What makes a nanobody fit the DUF3572 family protein from Phaeovulum: edits tried step by step

The target is a DUF3572 family protein from Phaeovulum, and the chain used here may be only one domain of it. The binder is a nanobody, a single antibody domain that reaches its target mostly through three loops, CDR1, CDR2 and CDR3. Numbering simply runs along each chain as shown, not by an antibody scheme.

Target sequence: MRIGQDTAEDLAASATIWLAGDPEIAGGFLSATGLAPEDLAQVAGDRGFLLAVLDYLLQRDDWVLAFARDQGIDPALPMLARQVLAGRAGMNWT

Starting binder sequence: QVQLVESGGGLVQAGGSLRLSCAVSGRTSDIQALGWFRQAPGKEREFVATISWLFEGTLYADSVKGRFTISRDTAKNMVFLQMNSLKIEDTALYYCAVALQGRNPNPRLPSSYDYWGQGTQVTVSS

Folding the sequences together gives this model.
């Protein structure tokens, strides 16, 4: 299964919206990344922010499954999106 | 208990620009996302764009990428849709809609949104 850059960015944006829908998950993301709420406008949409969103989602299989169900997508797609956004770093899997 | 009022619609020639506004009032503390949708006569309501309320992440329909920009003024509880390079196909009634937290919605689906405005008409002429 292959996805393009635009699709990967759209998946990461969808994940951003999904994480924000649960206050405990959203709070955990801010805590884990060290981002303050006032910093979000400066980083929203940046590749690094989108990678952090996907990395956080991918820590929990139940979140990945719930996200995929909510979006109507294959649950393998969040990891593929993360790999595409990471570029060369993602391509060096062992 | 959320009220949404769209404004800024009108008649514009193809290639022109409009900026839509959505004023959000009532209980805003539980909002997850605000989306823009549009409906042309005889068609189903179509996703245009959405913005996350907390993270301000954005998502766009393929048909509007690069031409439309969604943004938010948090101080005034306003969301905007800047529409550039307008095409005749963009003619529709434009709605803003709000999804509440705890729903984990698919932002592309109208069924994921809990409150809707009454719409503002955008008409693009040749």
């Amino acid at each position: 299964m292959r996805i393009g850059q635009d699709t990967a960015e759209d998946l990461a944006a969808s994940a951003t919206i999904w994480l924000a829908g649960d206050p405990e998950i959203a709070g955990g993301f801010l805590s884990a990344t060290g981002l303050a709420p006032e910093d979000l406008a400066q980083v929203a949409g940046d590749r690094g922010f989108l990678l952090a969103v996907l990395d956080y989602l991918l820590q929990r299989d139940d979140w990945v499954l719930a996200f995929a169900r909510d979006q109507g997508i294959d649950p393998a797609l969040p990891m593929l999106a993360r790999q595409v956004l990471a570029g060369r770093a993602g391509m060096n899997w062992t | 208990q959320v009220q949404l009022v769209e404004s800024g619609g009108g008649l514009v020639q193809a290639g022109g620009s409009l900026r839509l506004s959505c004023a959000v009032s009532g209980r805003t503390s539980d909002i997850q996302a605000l989306g823009w949708f549009r409906q042309a006569p005889g068609k189903e309501r179509e996703f245009v764009a959405t913005i996350s309320w907390l993270f301000e992440g954005t998502l766009y329909a393929d048909s509007v990428k690069g031409r439309f920009t969604i943004s938010r003024d948090t101080a005034k509880n306003m969301v905007f849709l800047q529409m550039n390079s307008l095409k005749i196909e963009d003619t529709a009634l434009y709605y803003c809609a709000v999804a509440l937290q705890g729903r984990n919605p698919n932002p592309r689906l109208p069924s994921s949104y809990d409150y809707w405005g009454q719409g503002t008409q955008v008409t693009v002429s040749s």

The site is mostly helical. Much of it is greasy: the target's Ile17, Trp18, Leu19, Ala20, Phe29, Leu30, Leu40 and Phe49. Around that lie polar or acidic residues, namely Asp10, Ser14, Asp70 and Gln71, plus a short loop at Ala44 and Gly45. In the starting pose, CDR2 covers the greasy part, while CDR1 and CDR3 run along the helix from Asp10 to Gly21, with CDR3 also reaching Gln71.

Both the structures and the binding changes below are a computational model's predictions; nothing here was observed in an experiment. Each step edits the parent sequence, meaning the best design so far.

1. Gly57Asn + Pro107Tyr + Arg108Ser on the binder: predicted binding well down vs. the parent sequence, which stayed as it was. In the parent, Gly57 (CDR2) lightly met the target's Thr16, Ile17 and Ala44, Pro107 (CDR3) rested against Ile17, and Arg108 (CDR3) hydrogen-bonded to Ser14. The model could not place the variant reliably, so there were no new contacts to read. Losing the long, charged Arg108 may have hurt, but three edits came together and none can be singled out.

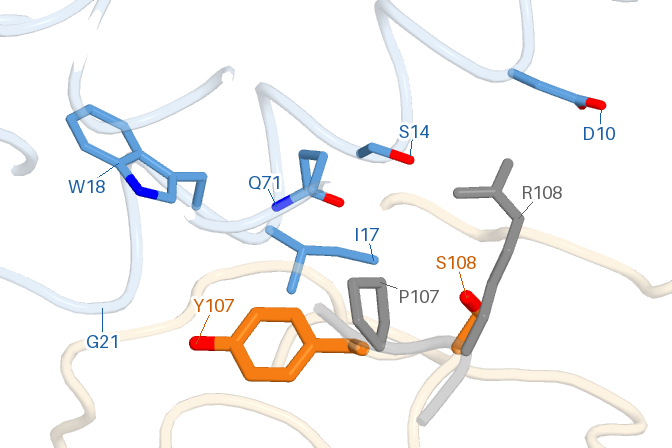
Pro107Tyr and Arg108Ser laid onto the earlier design's pose (old side chains gray, new ones orange, target residues blue), near Ser14, Ile17 and Gln71. Here and below, any dashes link polar atoms that lie close in one sampled model; the text counts only contacts that most of the models share.

2. If you made Asn106Leu in this binder, predicted binding to the target went down, by a large margin, so the parent sequence was kept. Asn106 sits in CDR3 and made only light contact with the target's Asp70 and Gln71. The variant had no trustworthy pose. Leucine cannot hydrogen-bond through its side chain, which probably suits these polar neighbors poorly, yet such light contacts don't explain so large a drop.

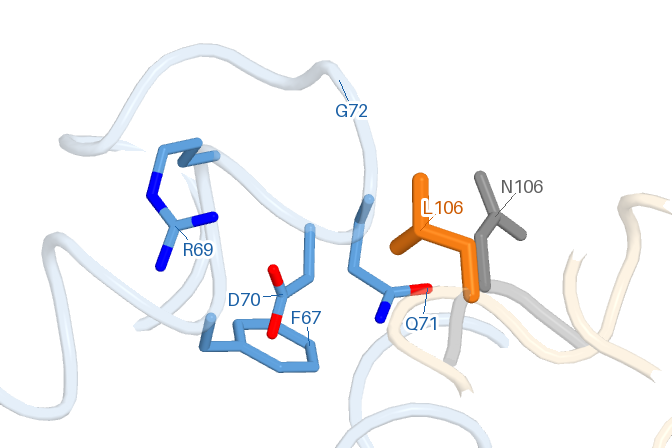
Asn106Leu laid onto the earlier design's pose, with Asp70 and Gln71 among the target residues drawn.

3. With Gly102Leu + Asn106Thr introduced, the computed verdict for binding was a large impairment, and the parent sequence stood. Gly102, in CDR3, shared a backbone-to-backbone hydrogen bond with the target's Gly21; Asn106 was the same light neighbor of Asp70 and Gln71. Again the model settled on no dependable placement. Leucine's added bulk beside Gly21 may have been a problem, but the pair was not separated.

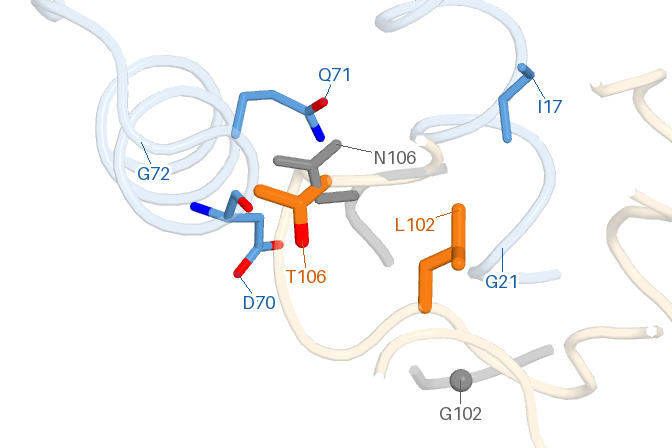
Gly102Leu and Asn106Thr laid onto the earlier design's pose, near the target's Gly21, Asp70 and Gln71.

4. Outcome of Leu59Ile + Asn106Lys: predicted to destabilize the complex with the target severely, so neither edit was carried forward. Leu59, in CDR2, lay against the target's Asp10, Ala13 and Ile17. Isoleucine is just as greasy but differently branched, while lysine brings a positive charge to position 106. With the variant's pose uncertain, the contacts don't show which edit did the harm.

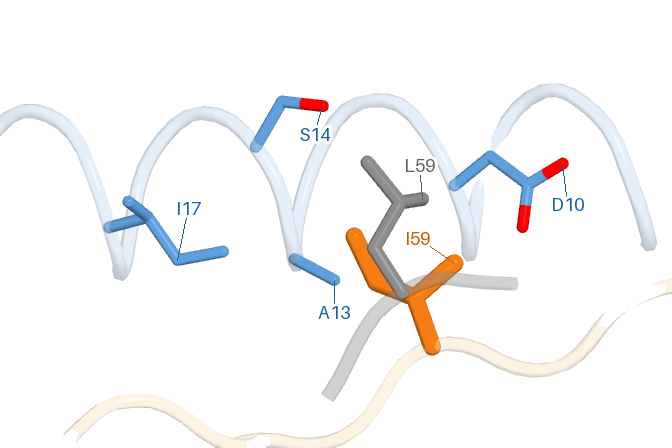
Leu59Ile beside the target's Asp10, Ala13, Ser14 and Ile17.

5. Asn104Arg + Pro107Ala in the binder was expected to raise affinity for the target, and this variant became the new parent sequence. Both positions are in CDR3. Asn104 had rested on the target's Trp18; Arg104 kept that contact and added a salt bridge with Asp22. Ala107 still touched Ile17, as Pro107 had. The new pairing of opposite charges may have helped, though the two edits were not tested apart.

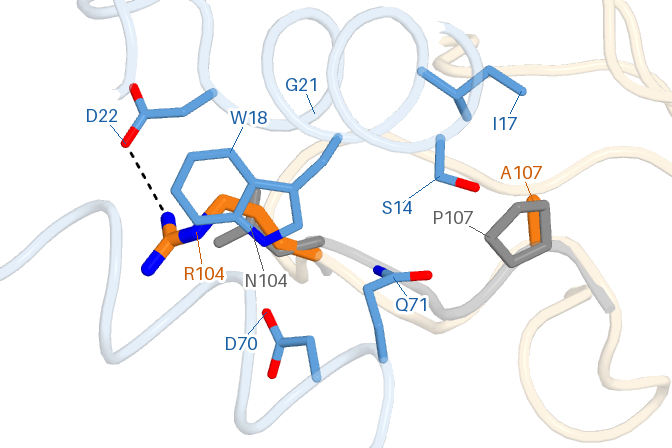
Asn104Arg and Pro107Ala, with Ile17, Trp18 and Asp22 among the target residues drawn.

6. After Gly102Asp, the binder was predicted to hold on to the target more loosely than the parent sequence did, and the edit was dropped. The backbone hydrogen bond between position 102 and the target's Gly21 survived, and Leu54 in CDR2 even picked up a contact with Leu40. The listed contacts therefore don't explain the loss. One possible cost is a charged side chain that found no partner on the target.

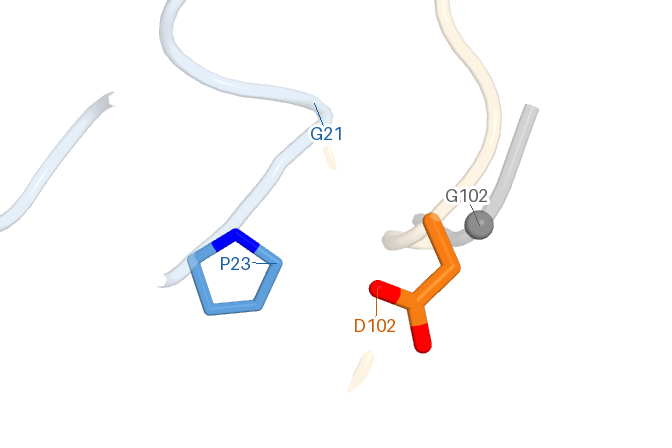
Gly102Asp next to the target's Gly21 and Pro23.

7. Phe55Tyr + Leu59Phe + Pro105Arg on the binder: predicted binding far down vs. the parent sequence, which was retained. Phe55, in CDR2, was buried among the target's Thr16, Leu19, Ala20, Ala26, Phe29, Leu30, Leu40 and Phe49. Leu59 lay on Asp10, Ala13 and Ile17, and Pro105 (CDR3) lightly met Gln71. No reliable pose came back. Tyrosine's hydroxyl may be unwelcome in so greasy a pocket, but two other edits share the blame.

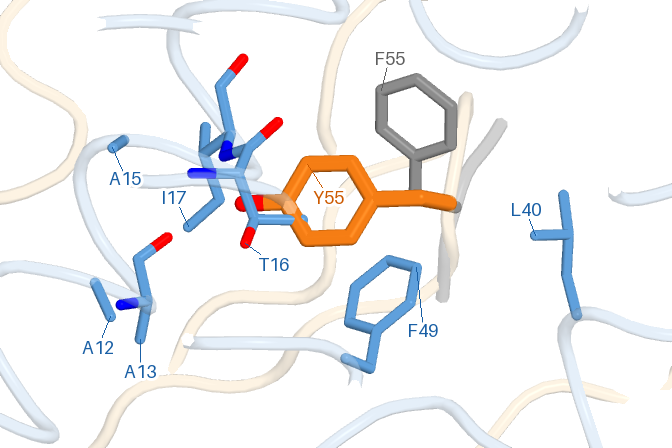
Phe55Tyr laid onto the earlier design's pose, with the target's Thr16, Leu40 and Phe49 among the residues drawn.

8. If you made Phe55Tyr + Arg104Leu in this binder, predicted binding to the target went down sharply, and the parent sequence remained. Tyrosine again replaced the phenylalanine in the greasy pocket, while Arg104 gave up a side chain that touched Trp18 and paired with Asp22. The model was unsure where this variant sat. Leucine cannot form that salt bridge, and tyrosine adds a polar group to the pocket; either could matter, and the step doesn't say which.

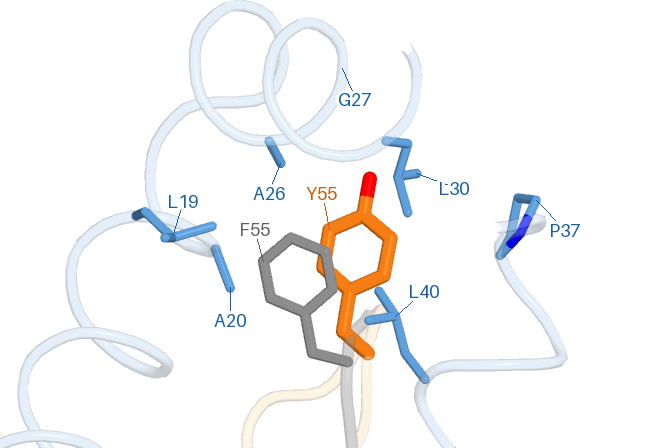
Phe55Tyr in the pocket lined by the target's Leu19, Ala20, Leu30 and Leu40.

9. With Arg108Leu introduced, the computed verdict for binding was an impairment, and the parent sequence was kept. Arg108 had hydrogen-bonded to the target's Ser14; Leu108 made no lasting contact with the target. Nearby, Asn106 also lost its hydrogen bond to the backbone of Gln71. This edit was made alone, so the loss belongs to it. The likely reason is that leucine has nothing polar to offer Ser14.

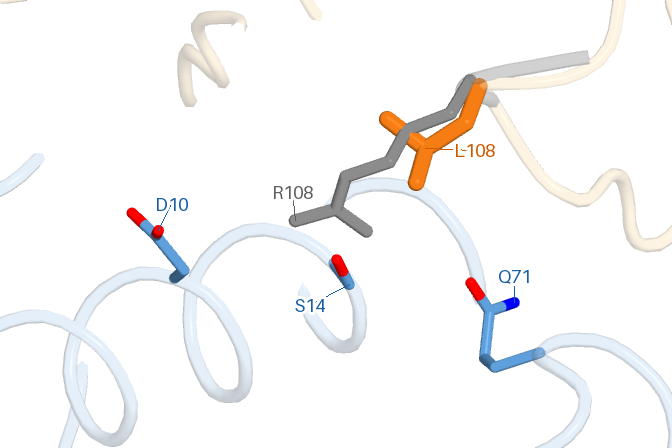
Arg108Leu near the target's Asp10, Ser14 and Gln71.

10. Outcome of Phe55Met + Gly57Tyr + Arg104Ile: predicted to destabilize the complex with the target strongly, so the parent sequence carried on. Methionine is greasy but not aromatic, tyrosine is far larger than the glycine that lightly met Thr16, Ile17 and Ala44, and isoleucine cannot keep the salt bridge with Asp22. The pose was not dependable, and the three edits can't be told apart.

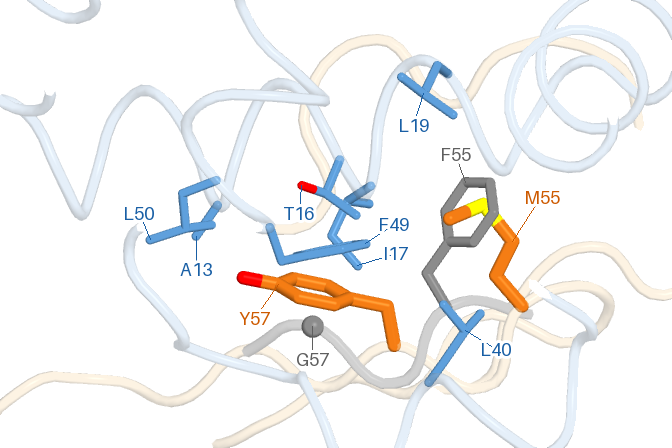
Phe55Met and Gly57Tyr, with the target's Thr16, Ile17, Leu40 and Phe49 among the residues drawn.

11. Gln101His + Asn106Asp in the binder was expected to lower affinity for the target substantially, and neither edit was kept. Gln101, in CDR3, hydrogen-bonded to the backbone of Ala20 and lay against Gly21 and Pro23. Asn106 hydrogen-bonded to the backbone of Gln71. The variant could not be placed with confidence. Aspartate would put a negative charge near the target's Asp70, a plausible source of repulsion, but histidine was changed in at the same time.

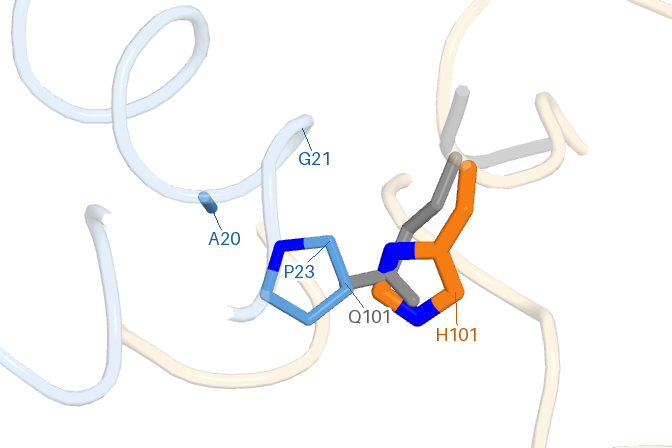
Gln101His near the target's Ala20, Gly21 and Pro23.

12. After Glu56Asp + Gly57Val + Arg104Ser, the binder was predicted to hold on to the target more tightly than the parent sequence did, so all three edits were carried forward. Val57 (CDR2) now lay on Ala13, Thr16 and Phe49, a greasy side chain where glycine had none. Asp56 met Ala41 only lightly, and Ser104 gave up the salt bridge with Asp22. Asn106 switched its hydrogen bond from the backbone of Gln71 to that of Asp70. Valine's new contacts are a likely source of the gain, but this step doesn't isolate them.

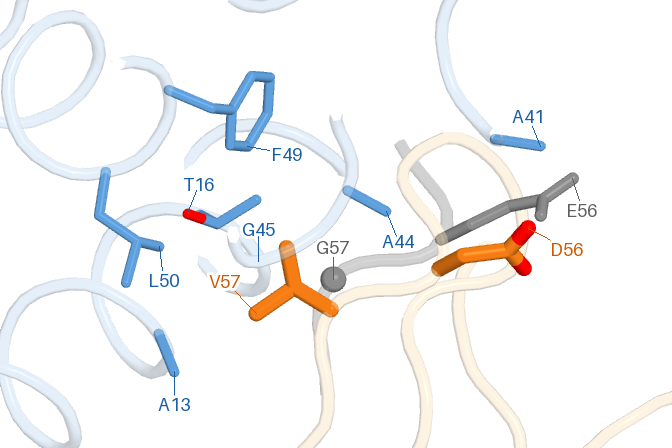
Gly57Val and Glu56Asp, with the target's Ala13, Thr16, Ala41 and Phe49 among the residues drawn.

13. Gln32Asn on the binder: predicted binding up vs. the parent sequence, and the edit was adopted. In that parent, Gln32 (CDR1) touched the target's Ala20 and Gly21 without a hydrogen bond. Asn32 kept both contacts and hydrogen-bonded to the backbone of Ile17 and Gly21. The two side chains carry the same amide group, so the shorter reach of asparagine probably suits this spot better.

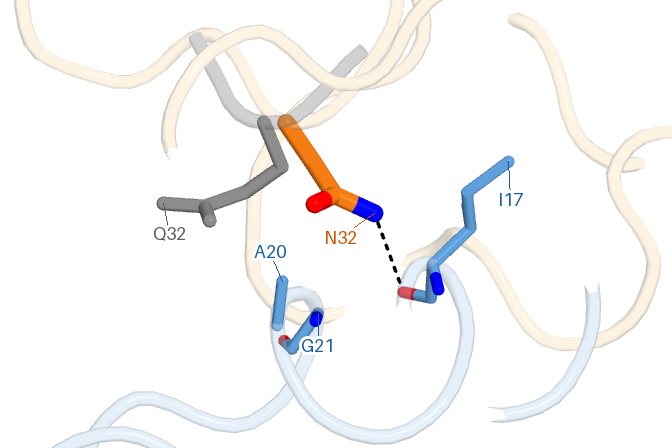
Gln32Asn beside the target's Ile17, Ala20 and Gly21.

14. If you made Ala107Glu in this binder, predicted binding to the target stayed about where it was, so the parent sequence was left alone. Glu107 gained hydrogen bonds to the target's Ser14 and Gln71 and still touched Ile17. Meanwhile Arg108 lost a salt bridge with Asp10, and Asn106 lost its hydrogen bond to the backbone of Asp70. The gains and losses probably canceled out.

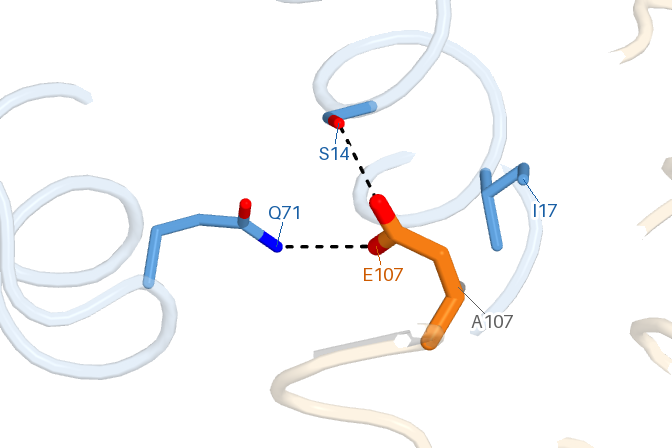
Ala107Glu near the target's Ser14, Ile17 and Gln71.

15. With Asp56Glu introduced, the computed verdict for binding was no real change, and the parent sequence kept its aspartate. Either side chain met the target's Ala41 and Ala44 only lightly. Both are acidic and differ only in length, and neither has a polar partner here, which likely explains the indifference.

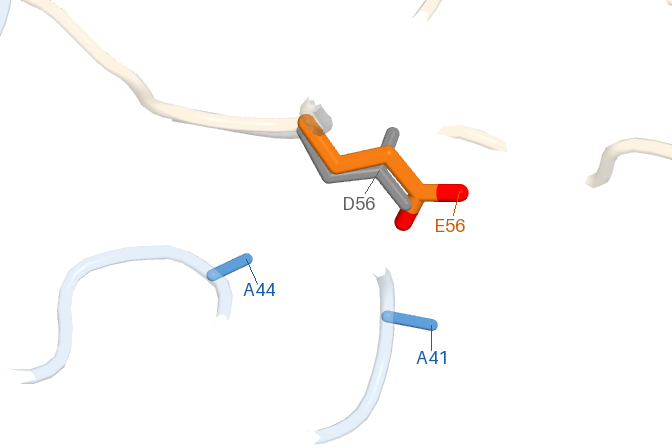
Asp56Glu near the target's Ala41 and Ala44.

16. Outcome of Phe55Leu: predicted to destabilize the complex with the target by a large margin, so the parent sequence kept Phe55. Leu55 held on to Thr16 and Leu40 but lost Leu19, Ala20, Phe29, Leu30 and Phe49, while Val57 gained only a contact with Ala44. As a lone edit, this one is clear: leucine is greasy too, but probably too small, and not aromatic, to fill the pocket.

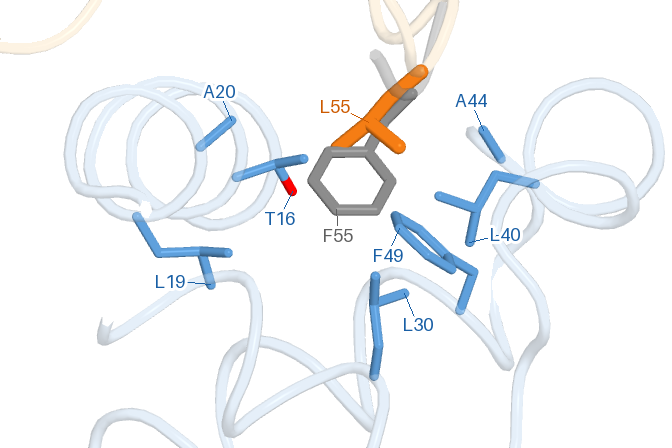
Phe55Leu, with the target's Leu19, Leu30, Leu40 and Phe49 among the residues drawn.

The overall best was the design adopted at step 13, predicted to bind far better than the start. It carries Gln32Asn, Glu56Asp, Gly57Val, Asn104Ser and Pro107Ala.

Final binder sequence: QVQLVESGGGLVQAGGSLRLSCAVSGRTSDINALGWFRQAPGKEREFVATISWLFDVTLYADSVKGRFTISRDTAKNMVFLQMNSLKIEDTALYYCAVALQGRSPNARLPSSYDYWGQGTQVTVSS

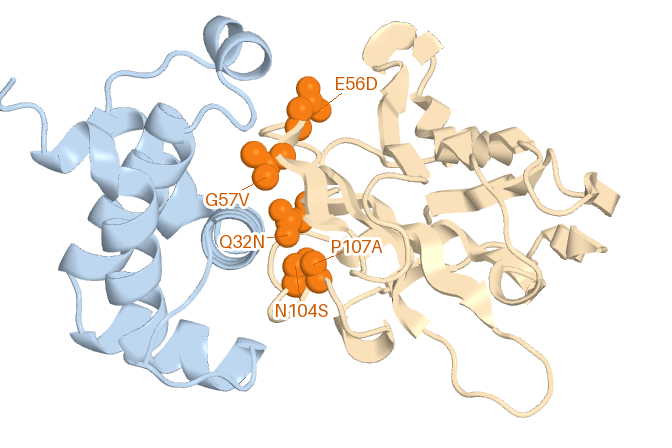
The whole final complex, target pale blue and binder pale orange, with side chains that differ from the start as orange spheres.

So what does this target want from a binder? The predictions favor a large, greasy aromatic at position 55, deep among Leu19, Phe29, Leu30, Leu40 and Phe49. Leucine alone failed there, and tyrosine and methionine failed in company. Next to it, valine at 57 looks useful, while asparagine and tyrosine appeared only in losing combinations. Leu59 is best left alone, though its replacements were never tested singly.

At 32, a short amide that reaches the backbone of Ile17 and Gly21 is favored. At 108, keep arginine, which can serve Ser14 or Asp10; leucine cost predicted binding. Keep glycine at 102, since aspartate hurt even with the backbone hydrogen bond intact, and asparagine at 106, where leucine alone was badly tolerated and threonine, lysine and aspartate fared no better in combinations. Gln101 and Pro105 were changed only alongside other edits, so caution is the best advice.

Some positions are forgiving. Position 56 accepts either acid, and 107 takes alanine or glutamate. At 104, the salt bridge with Asp22 seems dispensable, since serine sat in an improved design. Above all, avoid shrinking the aromatic at 55 or putting greasy side chains at 106 and 108, where the target is polar.